# Reshaping an antibody Fv against a bS18 acetyltransferase

The target is [ribosomal protein bS18]-alanine N-acetyltransferase from Endomicrobiia: MKLADFSRKYLNDIIEIEKLSFERPWTQDMFIASASNKKVNFKVALENGAVAGYCLYWIIAGETEILNIAVCPLRRRRSYAKAMLADVITKSQKENSKAVFLDVRSDNEAAKKLYFSAGFEQIGVRKKYYKNKDALLLRKNLQ

The starting binder is an antibody Fv of 226 residues: VH: QVQLVQSGAEVKKPGASVKVSCKASGYRFGNSFIHWVRQAPGQGLEWMGYIFRVGDLAKYNEKFRGKATMTSDTSASTAYMELSSLRSDDTAVYYCARQTRDLPSFNYWGQGTTVTVSS VL: DIVMTQSPSTLSASVGDRVTITCKASQDISDRLAWYQQKPGKAPKLLISDADSLQSGVPSRFSGSGSGTEFTLTISSLQPDDFATYFCQQTYDDTNTFGQGTKLEIK

A model of the two together, with the target as the first chain:
């Protein structure tokens, strides 16, 4: 497993993972525009040269926000998500970020377990009454 | 809590321009779409477009292409909408509204900015 | 563009009444429909997303239904606070078209 910077050669695979992972996937143009933003850290997890996952994050005003993170459904193992998360935390510490923020669906038990074990805590929730499609806002303090 | 705070009311003459700001606070801003919605006096809601702040990528309702320019300042957690070549029929309340990927509807709205165009 | 048509344009009703507002889409939009309430001088407030998912903090007398091209908002027992203008919005594609609105007035 290897973490690489984004390159256009990974784009089609990233879009495919995005469509399988999210109800409202980012478009191709959104990924391209994000890659052109110098504030955005765009990492790709590779397994034998194949895209296993990706993560976009930025560090603004001493705070880190994970903007998008996903693992290929056919390669869904905690090791890829864990490696990308470790990279975010390491970069955040080097940049003197005070905290890392992310959203996670309340029904994503594997991701919740990973984030809580990494020291994230729930600081909010966006509730959807009928469908039980809540989003949890999580924070990890780095100070 | 998430708040969207818009700039104050503006009175303009025809031919001028106006730039409305929408500042987000109390929650993560970067993963959000900021939409702009127009409401002329006594009229309904009209979607104008959005800014995808992560990539600074705007999409416009064709009616407002060339009229409105939507931008963002990531460091200030602020979205902007500029209207050019103002006419009296641009008189309206302009709202910003937030959408996140996990909630496809507009769950947070600014208080609105009244723009009045009069000769 | 997806056109959203609401009916009626104006509805007069009394406290305690059951009221229904209809929204029709010009094409199949699955369940991608939101309902908003707006009072004079105020920003719109989200009531319902995805046709029938009630937003947190919205009273249970509000309900939504429908899929495809036809959707309804129902208020089971009208309260004084419910007199407002109601808008539907398609959230199917990224043009986010609103219906023209339904003004709910006290009879």
């Amino acid at each position: 497993m290897k973490l690489a910077d984004f390159s256009r050669k990974y784009l089609n695979d990233i879009i495919e993972i995005e469509k399988l992972s999210f109800e409202r996937p980012w478009t191709q143009d959104m990924f391209i525009a994000s890659a052109s933003n110098k504030k955005v850290n765009f990492k790709v997890a590779l397994e034998n040269g194949a895209v296993a996952g990706y993560c976009l994050y930025w560090i603004i005003a001493g705070e880190t926000e994970i903007l998008n993170i996903a693992v290929c459904p056919l390669r869904r193992r905690r090791s890829y998500a864990k490696a990308m998360l470790a990279d975010v935390i390491t970069k955040s510490q080097k940049e003197n970020s005070k905290a890392v923020f992310l959203d996670v669906r309340s029904d994503n038990e594997a991701a919740k377990k990973l984030y809580f074990s990494a020291g994230f805590e729930q600081i909010g929730v966006r509730k959807k009454y009928y469908k039980n499609k809540d989003a949890l806002l999580l924070r990890k303090n780095l100070q | 809590q998430v708040q969207l705070v818009q700039s104050g009311a503006e009175v303009k003459k025809p031919g001028a321009s106006v730039k409305v700001s929408c500042k987000a606070s109390g929650y993560r801003f970067g993963n959000s779409f900021i939409h702009w919605v127009r409401q002329a006096p006594g009229q309904g809601l009209e979607w104008m477009g959005y800014i995808f702040r992560v990539g600074d990528l705007a999409k416009y309702n064709e009616k407002f292409r060339g009229k409105a320019t939507m931008t963002s300042d990531t460091s200030a957690s602020t979205a902007y909408m500029e209207l050019s070549s103002l006419r009296s029929d641009d008189t309206a309340v302009y709202y910003c509204a937030r959408q996140t990927r996990d909630l496809p509807s507009f769950n947070y709205w600014g208080q609105g900015t009244t723009v009045t165009v009069s000769s | 563009d997806i056109v959203m048509t609401q009916s009626p344009s104006t509805l007069s009703a009394s406290v305690g009444d059951r009221v229904t507002i209809t929204c029709k889409a010009s094409q199949d939009i699955s369940d991608r429909l939101a309902w908003y309430q707006q009072k004079p001088g105020k920003a719109p407030k989200l009531l319902i997303s995805d046709a029938d998912s009630l937003q947190s903090g919205v009273p249970s007398r509000f309900s939504g239904s429908g899929s495809g091209t036809e959707f309804t908002l129902t208020i089971s027992s009208l309260q004084p606070d419910d007199f407002a203008t109601y808008f539907c919005q398609q959230t199917y594609d990224d043009t986010n078209t609103f219906g023209q609105g339904t003004k709910l007035e006290i009879k």

The site includes a largely hydrophobic patch (W26, M30, W58, L67) beside acidic E65, a loop carrying E23 and R24, and a basic, tyrosine-rich loop from R126 to N132. Binder residues are always marked VH or VL, and unmarked residues belong to the target. Numbering is sequential along each chain. Every structure and binding effect described here is computed, not measured.

## The charged loops and the rim of the site

Candidate 1 combines VH A58->T with VL R32->E, and predicted affinity is much lower. The arginine only grazes E23, whereas the glutamate forms a salt bridge with R24. However, R24 loses its hydrogen bond to the VL T91 backbone, so the new pairing may displace a useful one. VH position 58 has no lasting contact either way.

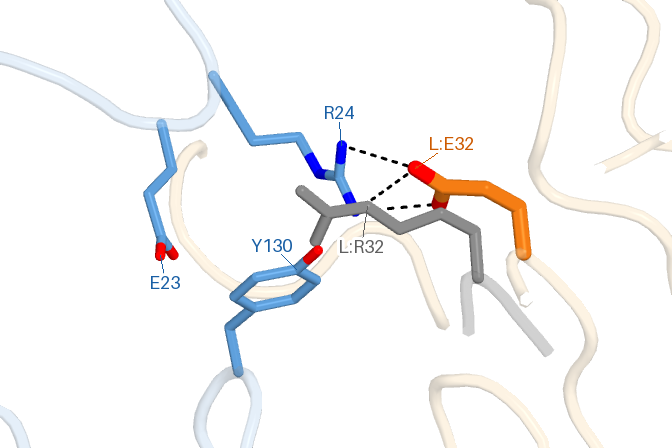
VL R32->E near target E23, R24 and Y130, with the old side chain gray, the new one orange and target residues blue. Dashes in these pictures mark polar contacts in a single prediction; the text goes by what most predictions agree on, which may be fewer bonds.

Candidate 2, with VH Y50->F and VH D102->L, is inferior to the start by the score. The phenylalanine keeps the tyrosine's packing against M30, and the leucine reaches R105, where the aspartate has no stable partner. These contacts do not explain the decline.

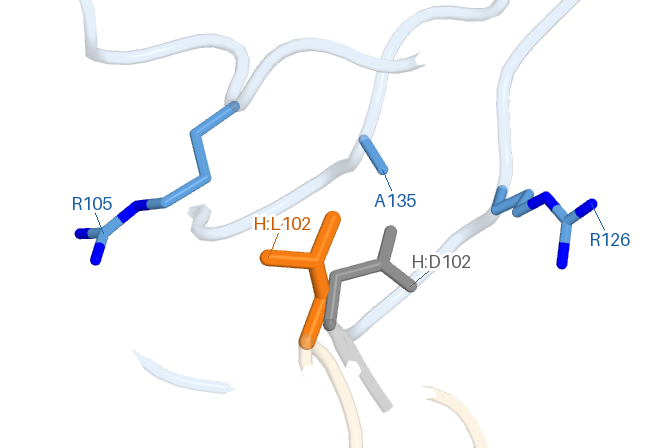
VH D102->L with target R105, R126 and A135.

Candidate 3 makes VH D56->E and VL D52->T. Predicted affinity is higher, and this becomes the working design. The longer glutamate just reaches N37, while the threonine gives up a faint contact with K131. VL D31 also loses its salt bridge to that lysine, so the contacts offer no clear reason for the gain.

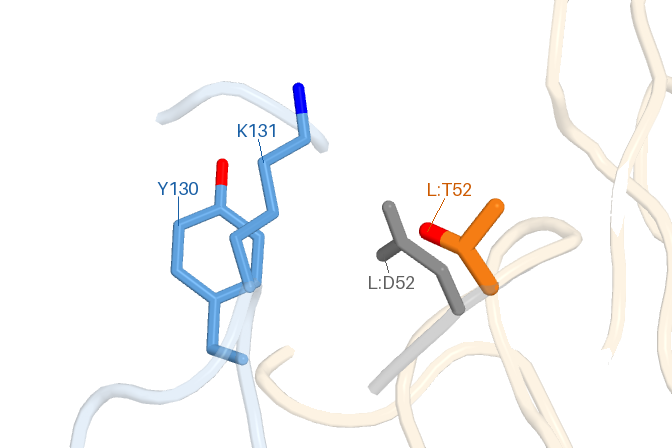
VL D52->T beside target Y130 and K131.

Candidate 4 brings together VH D102->L, VH P104->M, VH N107->P and VL D50->Y, and is far inferior by the score. The Fv binds in a different pose. The leucine lies against E65, the tyrosine meets E63 and F101, VH position 104 leaves R24, and VH position 107 no longer brushes Y129. Removing one proline and adding another may reshape CDR-H3, since proline restricts the backbone.

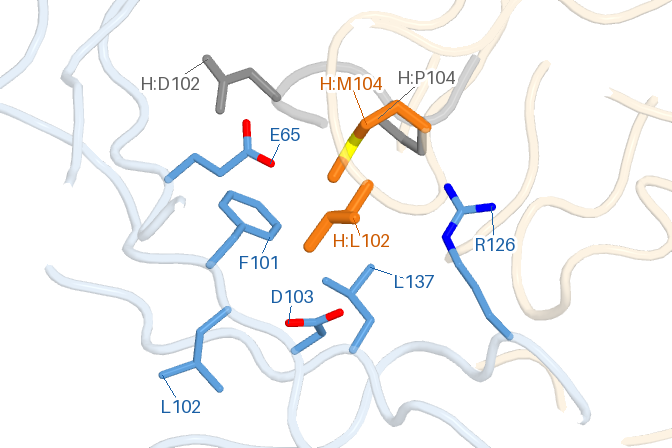
VH D102->L and VH P104->M near target E65, F101 and L137, with the old binder laid onto the new pose.

With VH R53->I and VH L103->M, candidate 5 has higher predicted affinity, and both changes are carried forward. The direct partners stay the same: a light touch on W58 and packing against Y129, respectively. Elsewhere, VH T74 gains a hydrogen bond to K39 and VH T100 gains one to Y129, while VH Y27 leaves L137. Isoleucine may suit the hydrophobic patch, and flexible methionine may settle better against the tyrosine ring, but neither is tested alone.

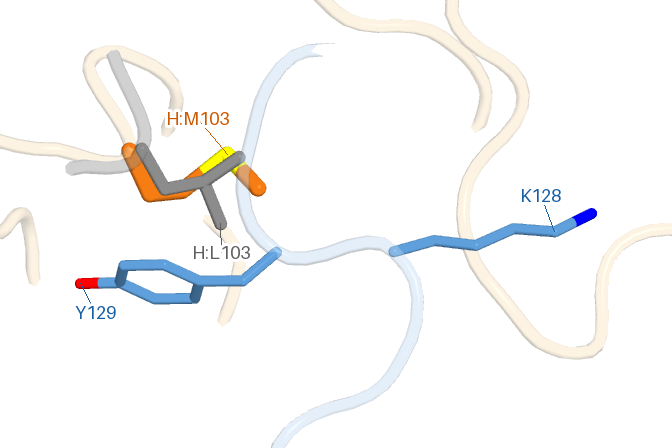
VH L103->M beside target K128 and Y129.

Candidate 6 pairs VH E56->G with VL R32->E, and predicted affinity falls far below that of the working design. The glycine loses touch with N37. VL R32 by now forms a salt bridge with E23 and lies against R24 despite their like charges, whereas the glutamate pairs with R24. VH L57 also leaves A33, and VH T100 loses its bond to Y129. Relieving an apparent repulsion need not improve the whole interface.

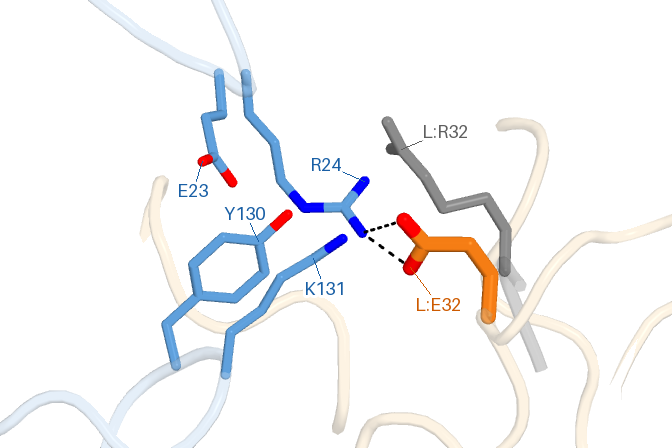
VL R32->E among target E23, R24, Y130 and K131.

## The hydrophobic patch and its surroundings

Candidate 7 carries VH F29->I, VH V54->Y, VH G55->E and VH P104->G. By the score it is far inferior. The tyrosine adds W58 to the valine's packing against W26 and L67, and the glutamate hydrogen-bonds to N37. Yet the pose shifts: VH positions 28 to 30 lose their contacts with E65, and the new glycine gives up the proline's packing against R24 and Y130. Extra bulk in CDR-H2 may push CDR-H1 out of place.

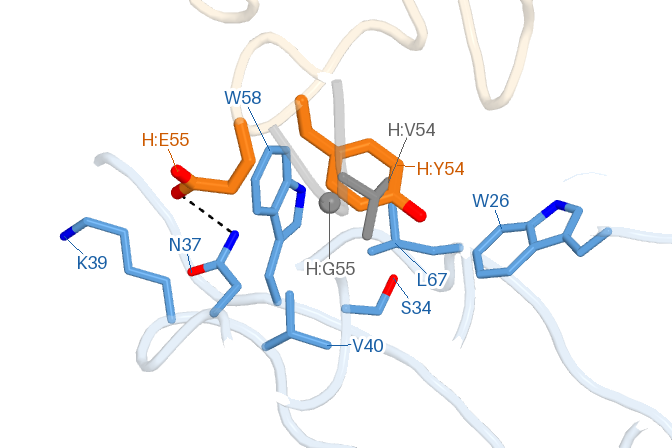
VH V54->Y and VH G55->E with target W26, N37, W58 and L67.

Predicted affinity for candidate 8, with VH V54->N, VH L57->M, VH R101->M and VH D102->V, is much lower. The polar asparagine loses W26, and VH M57 loses M30. VH M101 reaches M30 but lacks the arginine's salt bridge to E18 and its packing against F22 and R24. Although the new valine rests on Y129 and Y130, the backbone hydrogen bond from VH G30 to E65 disappears. No single change can be blamed.

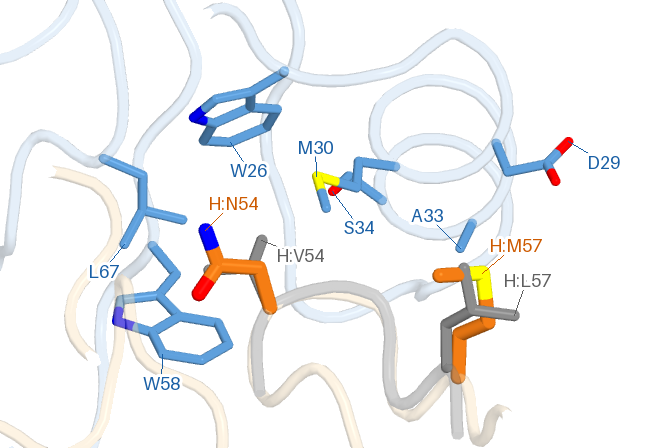
VH V54->N and VH L57->M with target W26, D29, M30, A33 and L67.

Candidate 9 makes VH G30->S and VL S56->T, and is inferior by the score. The serine touches W58 and hydrogen-bonds to E65 in place of the glycine's backbone bond. The threonine only skims K127 to Y129, and VH M103 comes off Y129. Having no side chain may help glycine present its backbone to E65.

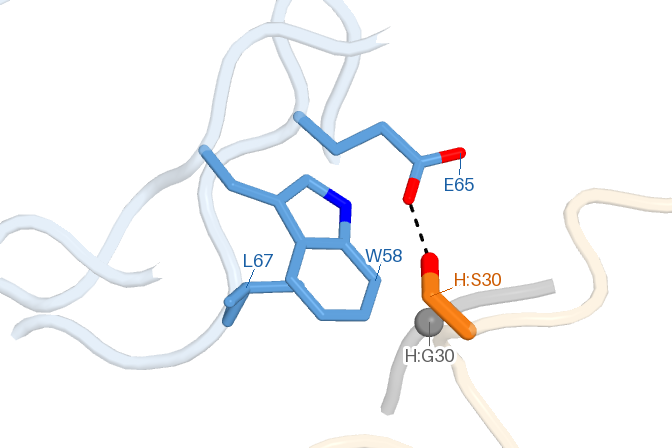
VH G30->S near target W58, E65 and L67.

In candidate 10, VH F33->V and VH V54->I give much lower predicted affinity. The valine hardly reaches M30, which the aromatic ring covers. The isoleucine adds packing against S34 and W58, but the hydrogen bonds from VH G30 to E65 and from VH T100 to Y129 vanish. A gap at one position, crowding at the other, or both could be responsible.

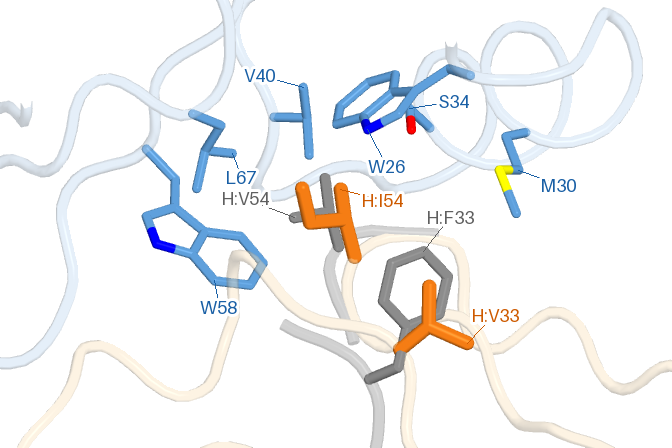
VH V54->I and VH F33->V with target W26, M30, S34, W58 and L67.

## The flanking charges and the patch beside them

Candidate 11 combines VH Y27->G, VH E56->N, VH T100->V and VL R32->W, and its predicted affinity is lower. The tryptophan lies against R24 and K131 but cannot form the salt bridge to E23. The valine still meets Y129 but lacks threonine's hydrogen-bonding hydroxyl. The glycine and asparagine have no settled partners. Trading polar interactions for packing may be costly here, despite new hydrogen bonds elsewhere.

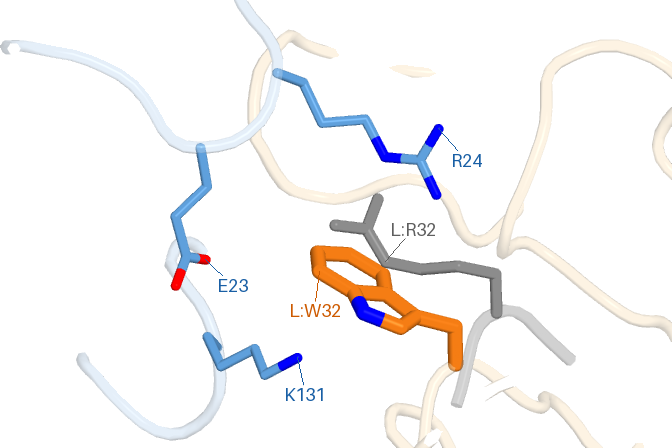
VL R32->W beside target E23, R24 and K131.

Candidate 12, with VH R28->K and VL S53->Q, is about level by the score and is not kept. The lysine stays against E65 and exchanges packing on F101 for a hydrogen bond to the I66 backbone. The glutamine makes fuller contact with K131. Keeping a long, positive side chain beside acidic E65 plausibly makes the swap tolerable.

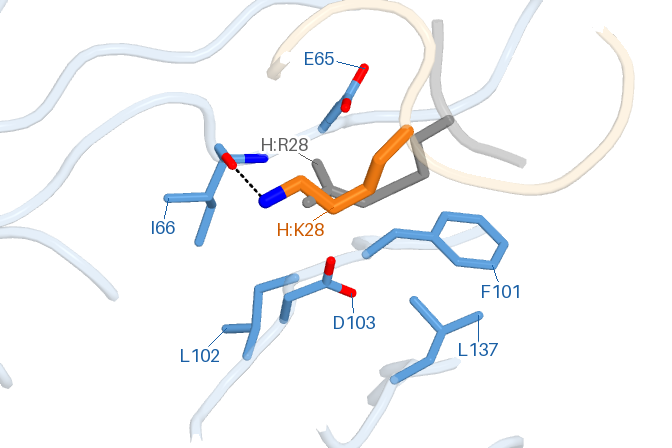
VH R28->K with target E65, I66, F101 and D103.

Candidate 13 introduces VH R28->F, VH V54->Y, VH R101->M and VL R32->Q. Predicted affinity is far lower. The phenylalanine adds L137 and the tyrosine adds W58, but the methionine retains only W26, and the glutamine scarcely reaches R24. The salt bridges to E18 and E23 are gone, though VH D102 gains one to R126. The effects of lost charge and added bulk cannot be separated.

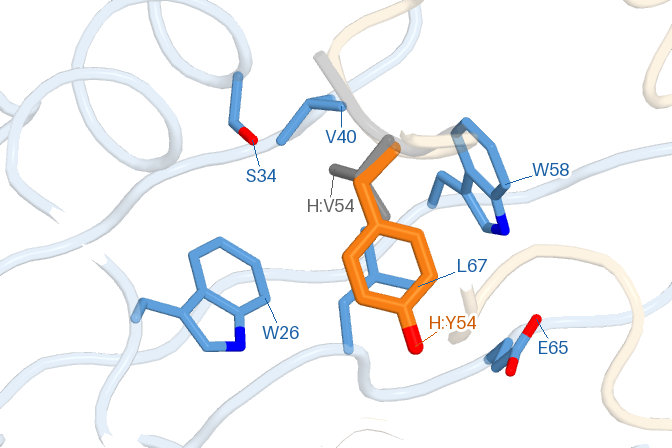
VH V54->Y among target W26, W58, E65 and L67.

Candidate 14 pairs VH V54->Y with VH D102->T and proves far inferior by the score. The tyrosine keeps the valine's contacts, adds W58 and hydrogen-bonds to E65, while the threonine meets A135. However, VH R28 comes away from E65 and F101. The large ring may be gaining its contacts at the expense of CDR-H1.

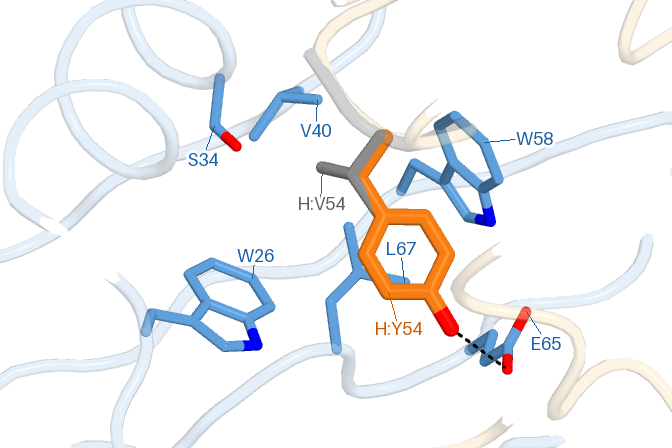
VH V54->Y with target W26, S34, V40, W58, E65 and L67.

Candidate 15 makes VH N31->I, VH V54->A, VH Q99->S and VL S53->I. It is superior by the score and becomes the working design. The alanine gives up packing against W26 and L67 but keeps the backbone hydrogen bond to N37. VH I31 now covers L67, replacing an asparagine that by this stage has no stable contact. VH I53 settles against W58, and VH E56 forms a salt bridge with K39 as VH T74 loses its bond there. VL I53 lies along K128 and K131, whose long hydrocarbon stems can suit a nonpolar partner, and VH position 99 remains without a lasting contact. Shrinking one side chain may let its neighbors fit better, though the credit belongs to the set.

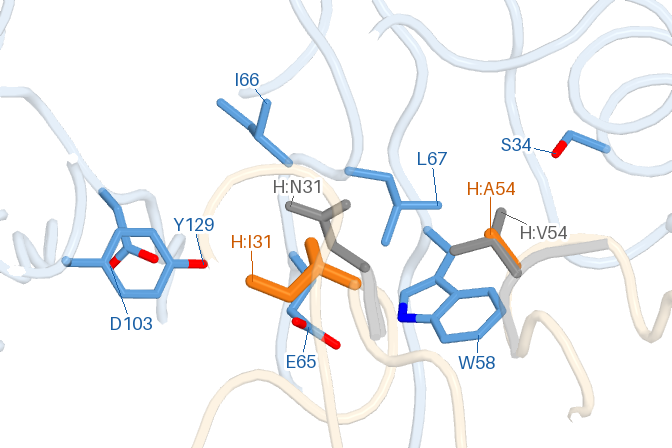
VH V54->A and VH N31->I near target S34, W58, E65 and L67.

## Around E18, E23 and R24

In candidate 16, VL R32->K and VL S56->P leave predicted affinity about unchanged, and the working design stays. The lysine preserves the salt bridge to E23 while shedding both the packing and the like-charge approach to R24. The proline rests against K127. Either positive side chain appears acceptable at VL position 32.

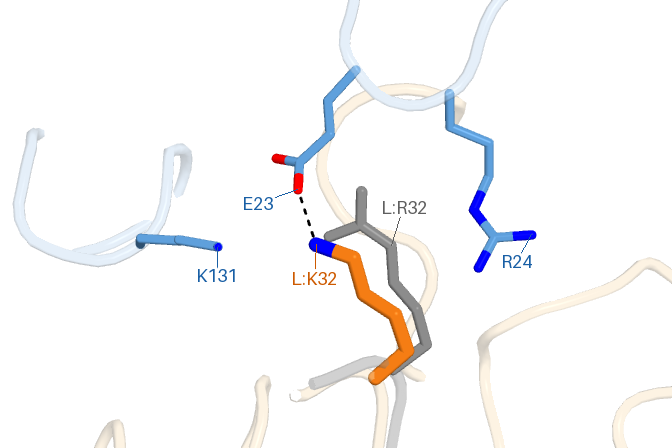
VL R32->K with target E23, R24 and K131.

Candidate 17 makes VH R101->E and VL L54->V, is roughly equal by the score, and is not adopted. The glutamate loses E18, F22 and N68, keeps packing against R24 and W26, and adds M30. The valine grazes K128 as the leucine does. VL R32 loses its salt bridge to E23, while VH A54 gains L67 and VH T74 regains its bond to K39. The lost salt bridges may contribute little, or the new contacts may offset them.

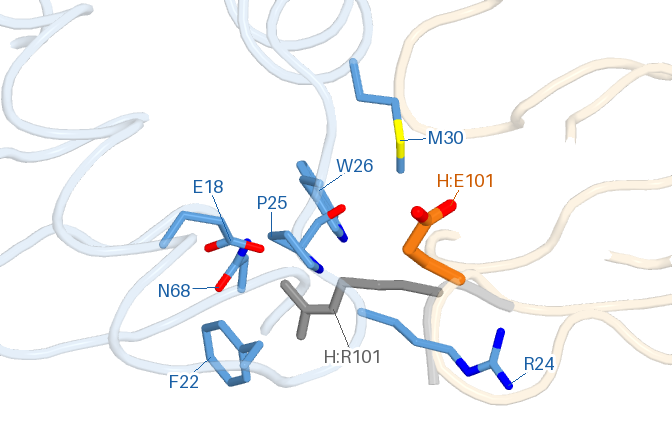
VH R101->E among target E18, F22, R24, W26, M30 and N68.

## The whole interface

The best design is candidate 15, which also carries the changes from candidates 3 and 5. Its predicted affinity is far higher than that of the start, and its interface is modelled with confidence.

Its sequence is: VH: QVQLVQSGAEVKKPGASVKVSCKASGYRFGISFIHWVRQAPGQGLEWMGYIFIAGELAKYNEKFRGKATMTSDTSASTAYMELSSLRSDDTAVYYCARSTRDMPSFNYWGQGTTVTVSS VL: DIVMTQSPSTLSASVGDRVTITCKASQDISDRLAWYQQKPGKAPKLLISDATILQSGVPSRFSGSGSGTEFTLTISSLQPDDFATYFCQQTYDDTNTFGQGTKLEIK

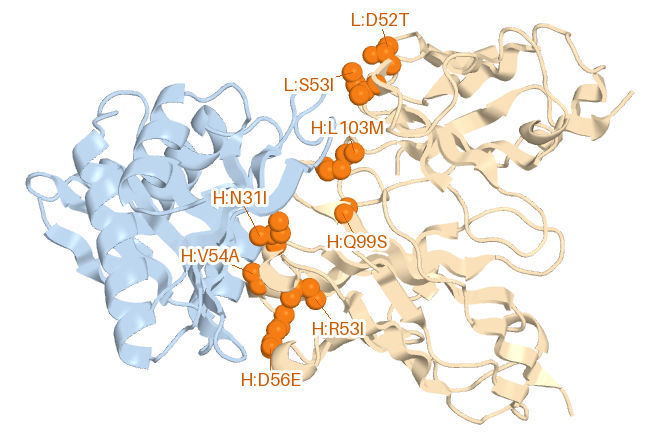
The whole final complex, with the target pale blue, the binder pale orange and the side chains that differ from the start as orange spheres.

The predictions favor nonpolar cover of the hydrophobic patch, shared among several residues: VH F33, VH F52 and VH L57 around M30, VH F52 also on W26, VH I53 on W58 and VH I31 on L67. Beside these, small VH G30 and VH A54 offer their backbones to E65 and N37. A long, positive side chain at VH position 28 suits E65 and D103, and acidic VH E56 suits K39.

On the flanking loops, the favored design holds Y129 with the hydroxyl of VH T100 and the flexible chain of VH M103, and sets VH P104 against R24 and VL I53 against K128 and K131. Acidic VL D31 and VL D50 pair with K131 and R24. VL position 32 fares best with arginine or lysine, while VH position 101 seems to tolerate either charge when packing against R24 and W26 survives.

The predictions argue against a larger or polar residue at VH position 54, against losing the positive charge at VL position 32, and against replacing VH G30, VH F33 or VH P104. Each of these changes comes with others, so the warnings are inferences. More broadly, they disfavor new contacts that come with a shifted pose or pull CDR-H1 away from E65.